# Side-chain choices for a glutamate racemase minibinder

How can a small protein cover exposed hydrophobic side chains when they lie among arginines and lysines that need water or a polar partner? This site on glutamate racemase from Succinivibrionaceae poses that problem. All structures and changes in binding described here are computed, not measured.

Target: MFRVLFFDSGLGGTSVFSAVKELNPNCSYYYLFDNECFPYGNKDEAFIIKRTDEILEESVRRFSVSLIIVACNTASTVALPKLRDRIKIPIVGVVPAIKPAAIKSKSKIIGLVATPGTIRRAYTNDLIEKFAKDCKVLKIGTTDLVRLCERKMAGKPVTLTEVAEVFGPWLMLKPEERPDSIVLGCTHFPLVKDEIGTLFPDAVLVDSGEAIGRRVRSLISLNQAPSYEEISDGNHAFYTGNLENLSGYENAFKSLGFKDLTAFSLK

Starting binder: MKGTFITYNAETDKYTLEYEFEGDEESGFVLEFYTNDAGEPYVVYYSFFDEDDAEEILKILREAFKEYLRNR

Structure prediction before any mutation:
């Protein structure tokens, strides 16, 4: 049995989970989110590294994990190098899908919506210079959209107007100046892709889910698990700290095919 | 003659396989791996390759690692 652990600070990683499961249906999926310390986008790098390392080390030991997906752009860019030196299983991260967006853009005007921390990181600018040098890249740094996505996942209403307020800078542009390819630079943002698509009907929305799914499939192929009984123990979700609106989260994870949602504590 | 090189980093307990195709030093691949409890390679990183080649690449890794263990 091949067990994949998703790690995120919140629920954004469920968008990555859905894409990965579609390409890799025979895995057992564990989803752990660090609810206690959500959101990560505005935390110190040292805190993110230490916190992620502690949770993942314990999770690998406790759950006998075969592969980790760090489904948080902030944690991926900050913690992965150190994690890969300590944790002896494959760790797949997420990055903004700038290269695919640049390739798909006809007008060469692309948008990047991400957390403020992701927007500011040198890594993001390096991706733009490397893969989108011939594009005009319009940027929106936002934590408000992350919180709207979390609300929607928890079953609470989110209006098109609330999403539109985040995208005001692009909506105020003339139509020909708007991006025709929009990078969803946070794993939360595919959760509101229908709303974003309504606001920008001529834009292609680009995320990283399929590329991550293919990476996982390759790693599974390279690491052909020993012959085990094919009985899956199913999909299981975990949270740290005290989760408000537990029933809303339980319903959300049940709708995604998870058997349960359980508190996780270090030690 | 094909070039297959395995190195080991004792500080991280990580192995690296570098494979170069004969006659083309600019083509090949890199794998990083650990050993599982059975002593078998467990790949944690790879350079780009076509996923359809995974079985062939896995054979290369297994042969090279057997040879490495025999000669260490």
């Amino acid at each position: 049995m091949f067990r994949v652990l998703f790690f995120d600070s919140g629920l954004g990683g469920t968008s990555v989970f859905s894409a990965v499961k579609e390409l890799n249906p025979n895995c057992s999926y564990y989803y752990l989110f660090d609810n206690e310390c959500f959101p990560y986008g505005n935390k110190d790098e040292a805190f993110i590294i230490k916190r992620t390392d502690e949770i993942l080390e314990e999770s690998v030991r406790r759950f006998s994990v075969s592969l980790i997906i760090v489904a948080c752009n902030t944690a991926s860019t900050v913690a992965l190098p150190k994690l890969r030196d300590r944790i002896k299983i494959p760790i797949v991260g997420v990055v903004p899908a700038i290269k695919p967006a640049a390739i798909k853009s006809k007008s060469k005007i692309i948008g990047l919506v991400a957390t403020p921390g992701t927007i500011r990181r040198a890594y993001t600018n390096d991706l733009i210079e490397k893969f989108a040098k011939d594009c005009k890249v319009l940027k929106i740094g936002t934590t408000d959209l992350v919180r709207l996505c979390e609300r929607k996942m928890a079953g609470k209403p989110v209006t098109l107007t609330e999403v539109a307020e985040v995208f005001g800078p692009w909506l105020m542009l003339k139509p020909e100046e708007r991006p025709d390819s929009i990078v969803l630079g946070c794993t939360h943002f595919p959760l509101v892709k229908d709303e974003i698509g309504t606001l920008f009907p001529d834009a292609v929305l680009v995320d990283s889910g399929e590329a991550i799914g293919r990476r996982v499939r390759s790693l599974i192929s390279l690491n052909q698990a020993p012959s085990y009984e094919e009985i899956s123990d199913g999909n299981h979700a975990f949270y740290t700290g005290n989760l408000e609106n537990l029933s809303g989260y339980e319903n959300a994870f049940k709708s995604l095919g998870f058997k349960d949602l359980t508190a996780f504590s270090l030690k | 003659m094909k070039g297959t090189f395995i190195t080991y980093n004792a500080e991280t307990d990580k192995y690296t396989l570098e494979y170069e195709f004969e006659g083309d030093e600019e083509s090949g691949f890199v794998l990083e791996f650990y050993t599982n409890d059975a002593g078998e390679p467990y790949v944690v990183y790879y350079s780009f390759f076509d996923e359809d080649d995974a079985e062939e690449i896995l054979k290369i890794l297994r042969e090279a690692f057997k040879e490495y263990l025999r000669n260490r």

The binder has 72 residues. Higher numbers belong to the target, and lower ones to the binder unless marked otherwise. Each variant is made from the incumbent, the best design so far.

## Proline in place of Val43, aspartate in place of Glu51

Q: Val43, in strand 4, touches Leu222 and hydrogen-bonds through its backbone to Asn223. Loop residue Glu51 pairs with Arg217. Would these substitutions improve predicted binding?

A: No, they are a setback, and the variant cannot be placed reliably. Proline lacks a backbone NH and may disrupt the strand, but neither substitution is tested alone.

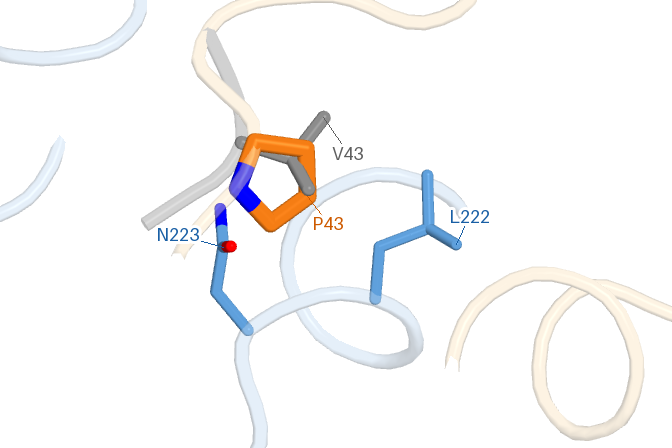
Proline in place of Val43, overlaid on the earlier pose by Leu222 and Asn223, with the old side chain gray, the new orange and target residues blue. The close-ups each come from a single predicted structure, whose polar contacts are dashed; the text follows the consensus of the predictions, so the two can differ.

## Glutamine in place of Leu58

Q: Leu58, in helix 1, rests against Gln224. Which is predicted to bind more tightly, variant or incumbent?

A: The variant, which becomes the incumbent. Gln58 contacts Leu222 instead; its amide may suit a partly exposed position better.

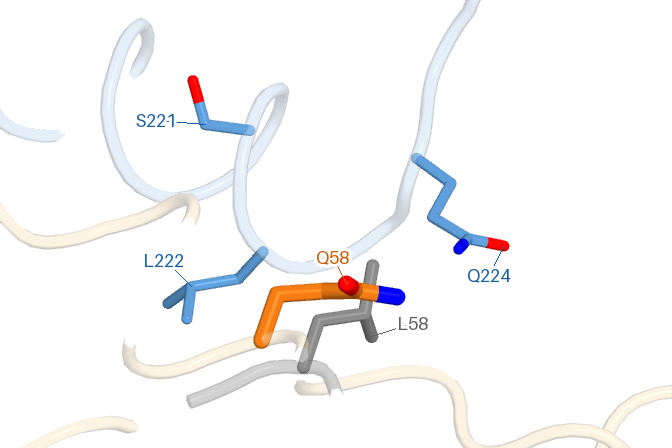
Glutamine in place of Leu58, with Ser221, Leu222 and Gln224.

## Glutamate in place of Tyr45, aspartate in place of Glu51

Q: Tyr45, in strand 4, grazes Arg215, while Glu51 now pairs with Arg214. Would this variant hurt the modelled grip?

A: No, it improves it, and both substitutions are kept. Glu45 forms salt bridges with Arg84 and Arg215, and Asp51 hydrogen-bonds to Ser218. Charge pairing plausibly helps, though this comparison cannot divide the credit.

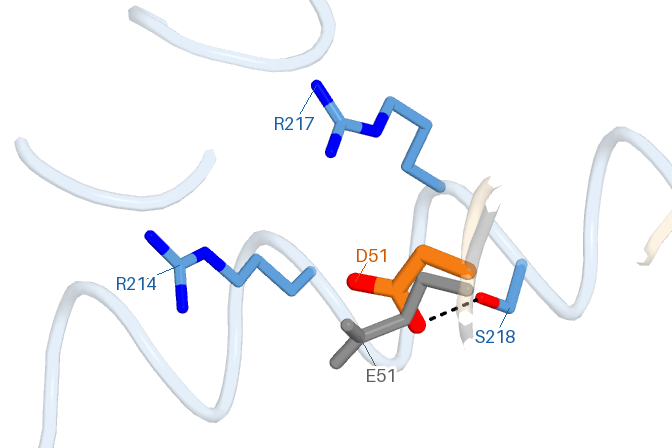
Aspartate in place of Glu51, with Arg214, Arg217 and Ser218.

## Aspartate in place of Phe49

Q: Loop residue Phe49 lies against Leu222. Would adopting this variant improve predicted binding?

A: Yes, and it becomes the incumbent. Asp49 has no lasting partner, but Phe48 now meets Ser218 and Leu222, and Asp50 meets Arg214, while Asp51 loses its bond to Ser218. The loop apparently settles into a better arrangement.

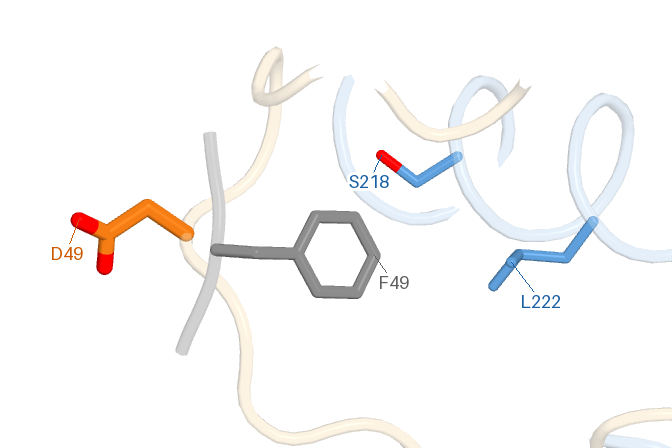
Aspartate in place of Phe49, with Ser218 and Leu222.

## Tryptophan in place of Tyr46

Q: Tyr46, in strand 4, nestles among Arg215, Ser218, Leu219 and Leu222. Which ring gives tighter computed binding?

A: The incumbent's tyrosine. Trp46 keeps those neighbours and Asp50 gains a hydrogen bond to Ser218, but Phe48 and Ala54 lose touch with that serine. The larger ring may crowd the site.

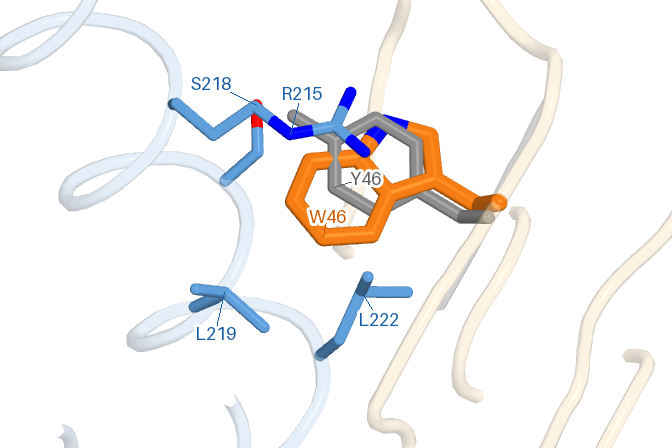
Tryptophan in place of Tyr46, with Arg215, Ser218, Leu219 and Leu222.

## Tyrosine in place of Phe21

Q: Loop residue Phe21 has no stable target contact. Would tyrosine hurt the grip?

A: No, binding is expected to hold steady, and the incumbent stays. The added hydroxyl finds no target partner.

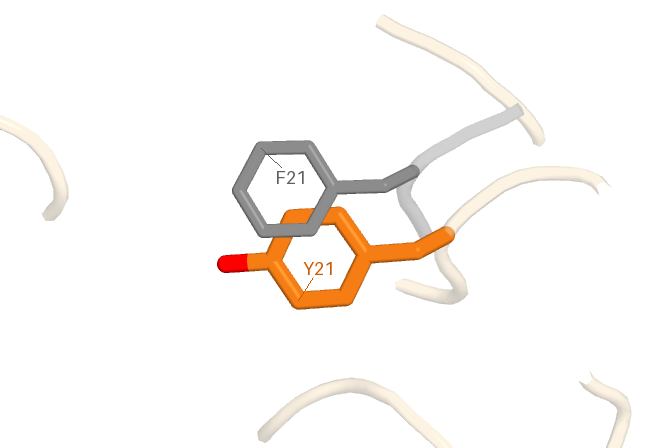
Tyrosine in place of Phe21, with no target residue near enough to draw.

## Threonine in place of Gly28

Q: Gly28 sits in a loop without engaging the target. Would threonine improve predicted binding?

A: No, it is a lateral change and is not kept. Thr28 also makes no lasting contact; the loop seems to tolerate a side chain.

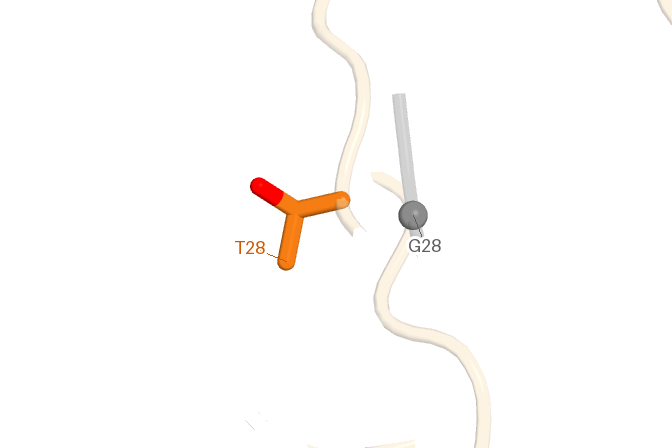
Threonine in place of Gly28, with no target residue near enough to draw.

## Glutamate in place of Asp13

Q: Asp13, in strand 2, forms a salt bridge with Lys88. Which acid gives tighter modelled binding?

A: Neither; they look equivalent, so Asp13 stays. Glu13 keeps the bridge, suggesting either length serves. Elsewhere, Tyr46 gains a hydrogen bond to Arg215 and Phe48 leaves Ser218.

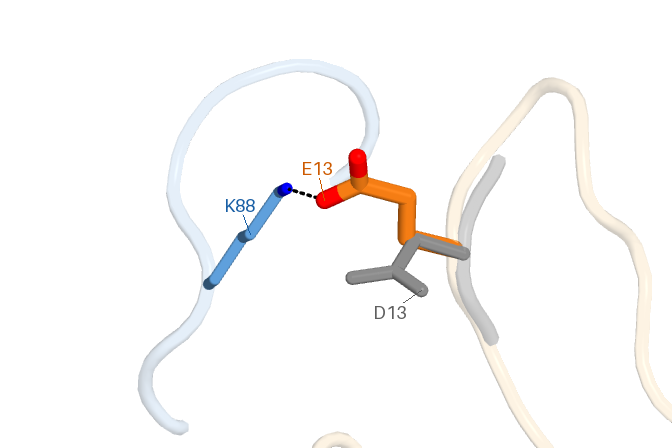
Glutamate in place of Asp13, with Lys88.

## Tyrosine in place of Glu45

Q: Glu45 bridges Arg84 and Arg215. Would tyrosine hurt the grip?

A: Yes, predicted binding weakens. Tyr45 only brushes Arg215, and Phe48 leaves Ser218. This reversal isolates position 45, supporting the idea that its salt bridges contribute to the earlier gain.

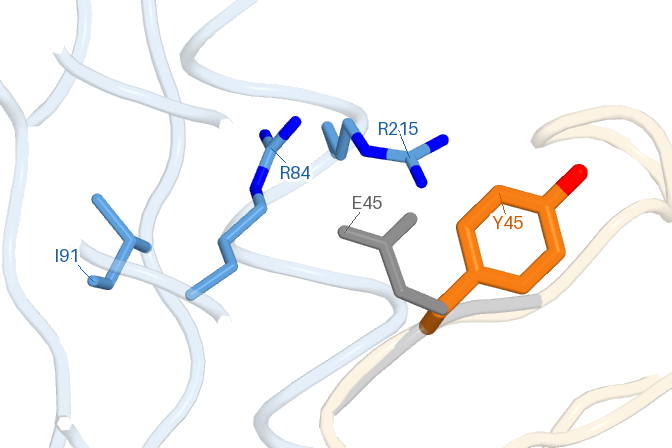
Tyrosine in place of Glu45, with Arg84, Ile91 and Arg215.

## Aspartates in place of Val43 and Phe48

Q: Both residues touch Leu222; Val43 also bonds to Asn223, and Phe48 meets Ser218. Would this variant improve predicted binding?

A: No, it is a large setback, with no dependable bound arrangement. Putting charges against a leucine is probably costly, though each substitution's share is unknown.

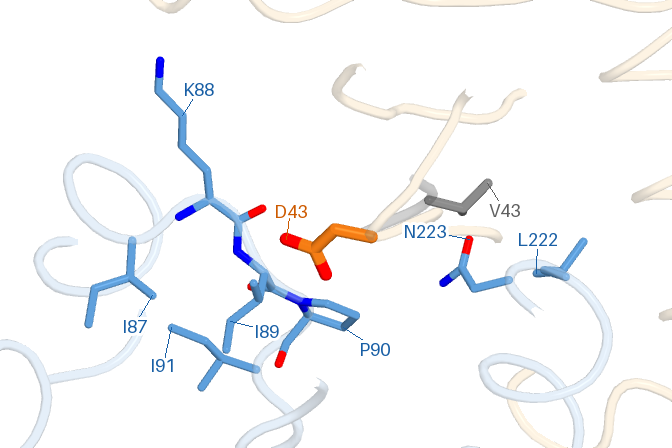
Aspartate in place of Val43, overlaid on the earlier pose near Ile89, Pro90, Leu222 and Asn223.

## Alanine in place of Ile57

Q: Ile57, in helix 1, leans on Leu222. Which is predicted to bind more tightly, variant or incumbent?

A: Neither, so the incumbent remains. Ala57 scarcely reaches Leu222, Phe48 leaves Ser218 and Asp50 leaves Arg214. However, Leu31 now meets Leu222, perhaps compensating.

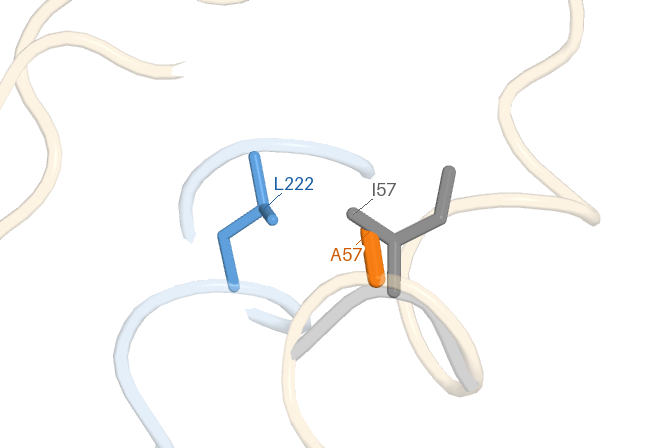
Alanine in place of Ile57, with Leu222.

## Isoleucine in place of Tyr34, tyrosine in place of Glu45

Q: Tyr34, in strand 3, lies along Lys88, and Glu45 pairs with Arg84 and Arg215. Would this variant hurt the modelled grip?

A: Yes, greatly. Ile34 still touches Lys88, but Tyr45 has no stable partner and, among other shifts, Tyr42 leaves Ile89. The drop exceeds that for Tyr45 alone, suggesting isoleucine adds a cost.

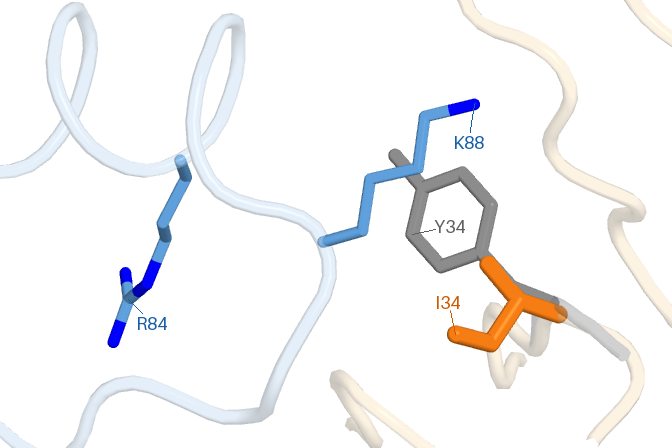
Isoleucine in place of Tyr34, with Arg84 and Lys88.

## Methionine in place of Asp51, tryptophan in place of Ala54

Q: Asp51 currently pairs with Arg214, and Ala54, in helix 1, touches Ser218. Would this variant improve predicted binding?

A: No, it is a major setback. Met51 has no lasting contact, and Trp54 lies against Ser221 and Leu222. The lost salt bridge, the added bulk or both could be responsible.

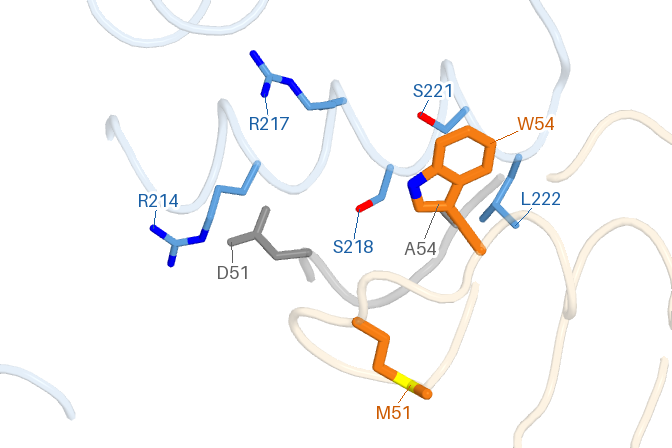
Methionine in place of Asp51 and tryptophan in place of Ala54, with Arg214, Ser218, Ser221 and Leu222.

## Tryptophan in place of Tyr34

Q: Tyr34 rests on Lys88. Which ring gives tighter computed binding?

A: The incumbent's. Trp34 still meets Lys88. Phe48 leaves Ser218, but that also happens in neutral variants, so the contacts do not explain this loss.

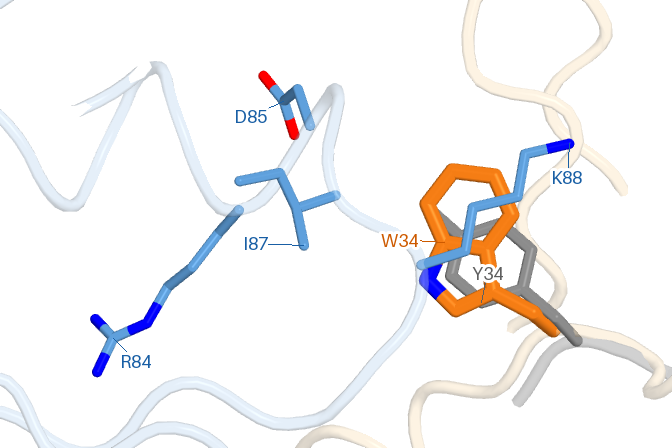
Tryptophan in place of Tyr34, with Arg84, Asp85, Ile87 and Lys88.

## Leucine in place of Tyr42

Q: Tyr42, in strand 4, touches Ile89, Pro90 and Asn223 and hydrogen-bonds to the backbone of target Ser66. Would leucine hurt the grip?

A: Yes, predicted binding weakens. Leu42 keeps the packing partners but has no hydroxyl for the hydrogen bond, which likely accounts for the loss.

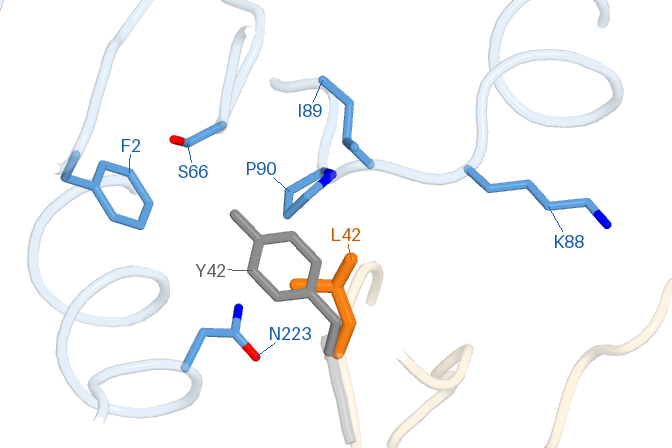
Leucine in place of Tyr42, with target Ser66, Ile89, Pro90 and Asn223.

## Isoleucine in place of Val44, serine in place of Asp50

Q: Val44, in strand 4, sits against Ile89 and Pro90, and loop residue Asp50 touches Arg214. Would this variant improve predicted binding?

A: No, it is a setback. Ile44 keeps both partners, Ser50 disengages, and Arg62 gains a hydrogen bond to Gln224. Removing a charge near Arg214 or crowding position 44 could explain it.

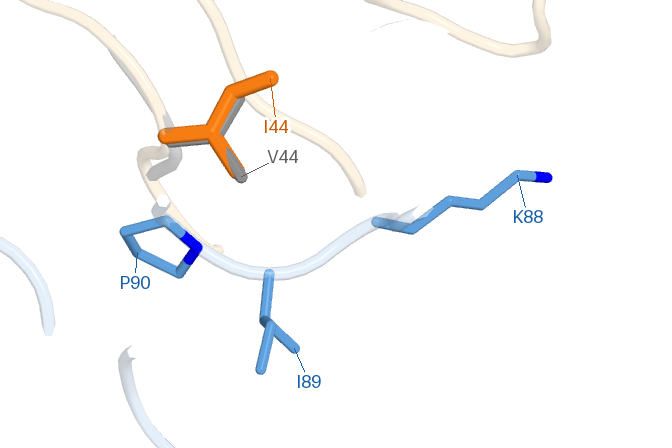
Isoleucine in place of Val44, with Lys88, Ile89 and Pro90.

## Aspartate in place of Tyr46

Q: Tyr46 contacts Arg215, Ser218, Leu219 and Leu222. Which is predicted to bind more tightly, variant or incumbent?

A: The incumbent, by far. Asp46 forms a salt bridge with Arg215 but gives up the other partners. A charge pair apparently cannot replace a ring covering the leucines.

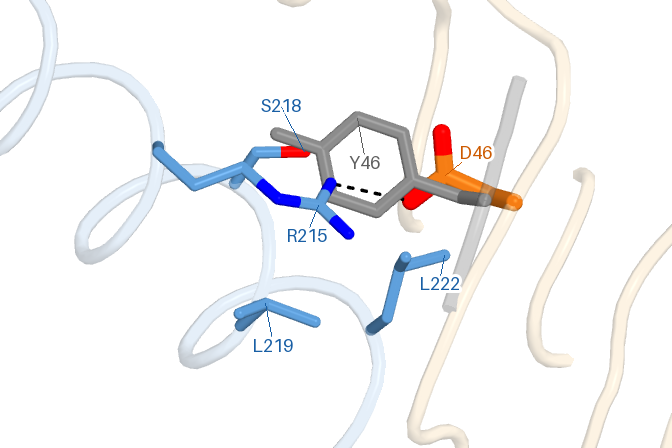
Aspartate in place of Tyr46, with Arg215, Ser218, Leu219 and Leu222.

## Tyrosine in place of Val44, leucine in place of Tyr46

Q: Val44 meets Ile89 and Pro90, while Tyr46 covers the target helix from Arg215 to Leu222. Would this variant hurt the modelled grip?

A: Yes, severely. Tyr44 misses Ile89, Leu46 misses Ser218, Tyr42 leaves Ile89, and Phe48 loses both partners. New polar contacts elsewhere seem unable to offset the disturbed packing, and neither substitution can be singled out.

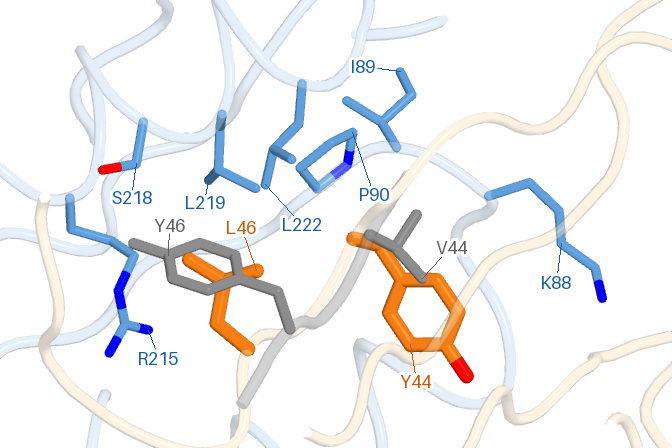
Tyrosine in place of Val44 and leucine in place of Tyr46, with Ile89, Pro90, Arg215, Leu219 and Leu222.

## The resulting design

The best design carries glutamate in place of Tyr45, aspartates in place of Phe49 and Glu51, and glutamine in place of Leu58. It is predicted to bind far better than the start, with a confidently modelled interface.

Final binder: MKGTFITYNAETDKYTLEYEFEGDEESGFVLEFYTNDAGEPYVVEYSFDDDDDAEEIQKILREAFKEYLRNR

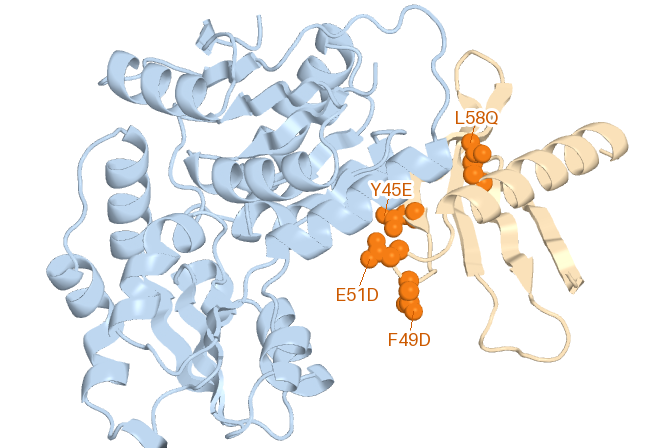
The final complex, with the target pale blue, the binder pale orange and the substituted side chains as orange spheres.

## What this target wants

The predictions favor an interface carried by strand 4. Tyrosine at 42 combines packing with a hydrogen bond, glutamate at 45 joins Arg84 and Arg215, and tyrosine at 46 covers Leu219 and Leu222. Valines at 43 and 44 appear suitable, though they are only altered alongside other positions.

Around the strand, the predictions favor tyrosine at 34, aspartate at 49 and glutamine at 58. Paired substitutions suggest, less firmly, keeping phenylalanine at 48, acids at 50 and 51 near Arg214, and a small residue at 54. Positions 13, 21, 28 and 57 tolerate the substitutions tried.

The predictions argue against tryptophan at 34 or 46, leucine at 42, losing the acid at 45, and trading the ring at 46 for an acid. Negative charge seems to help beside the target's arginines, provided its hydrophobic patch stays covered.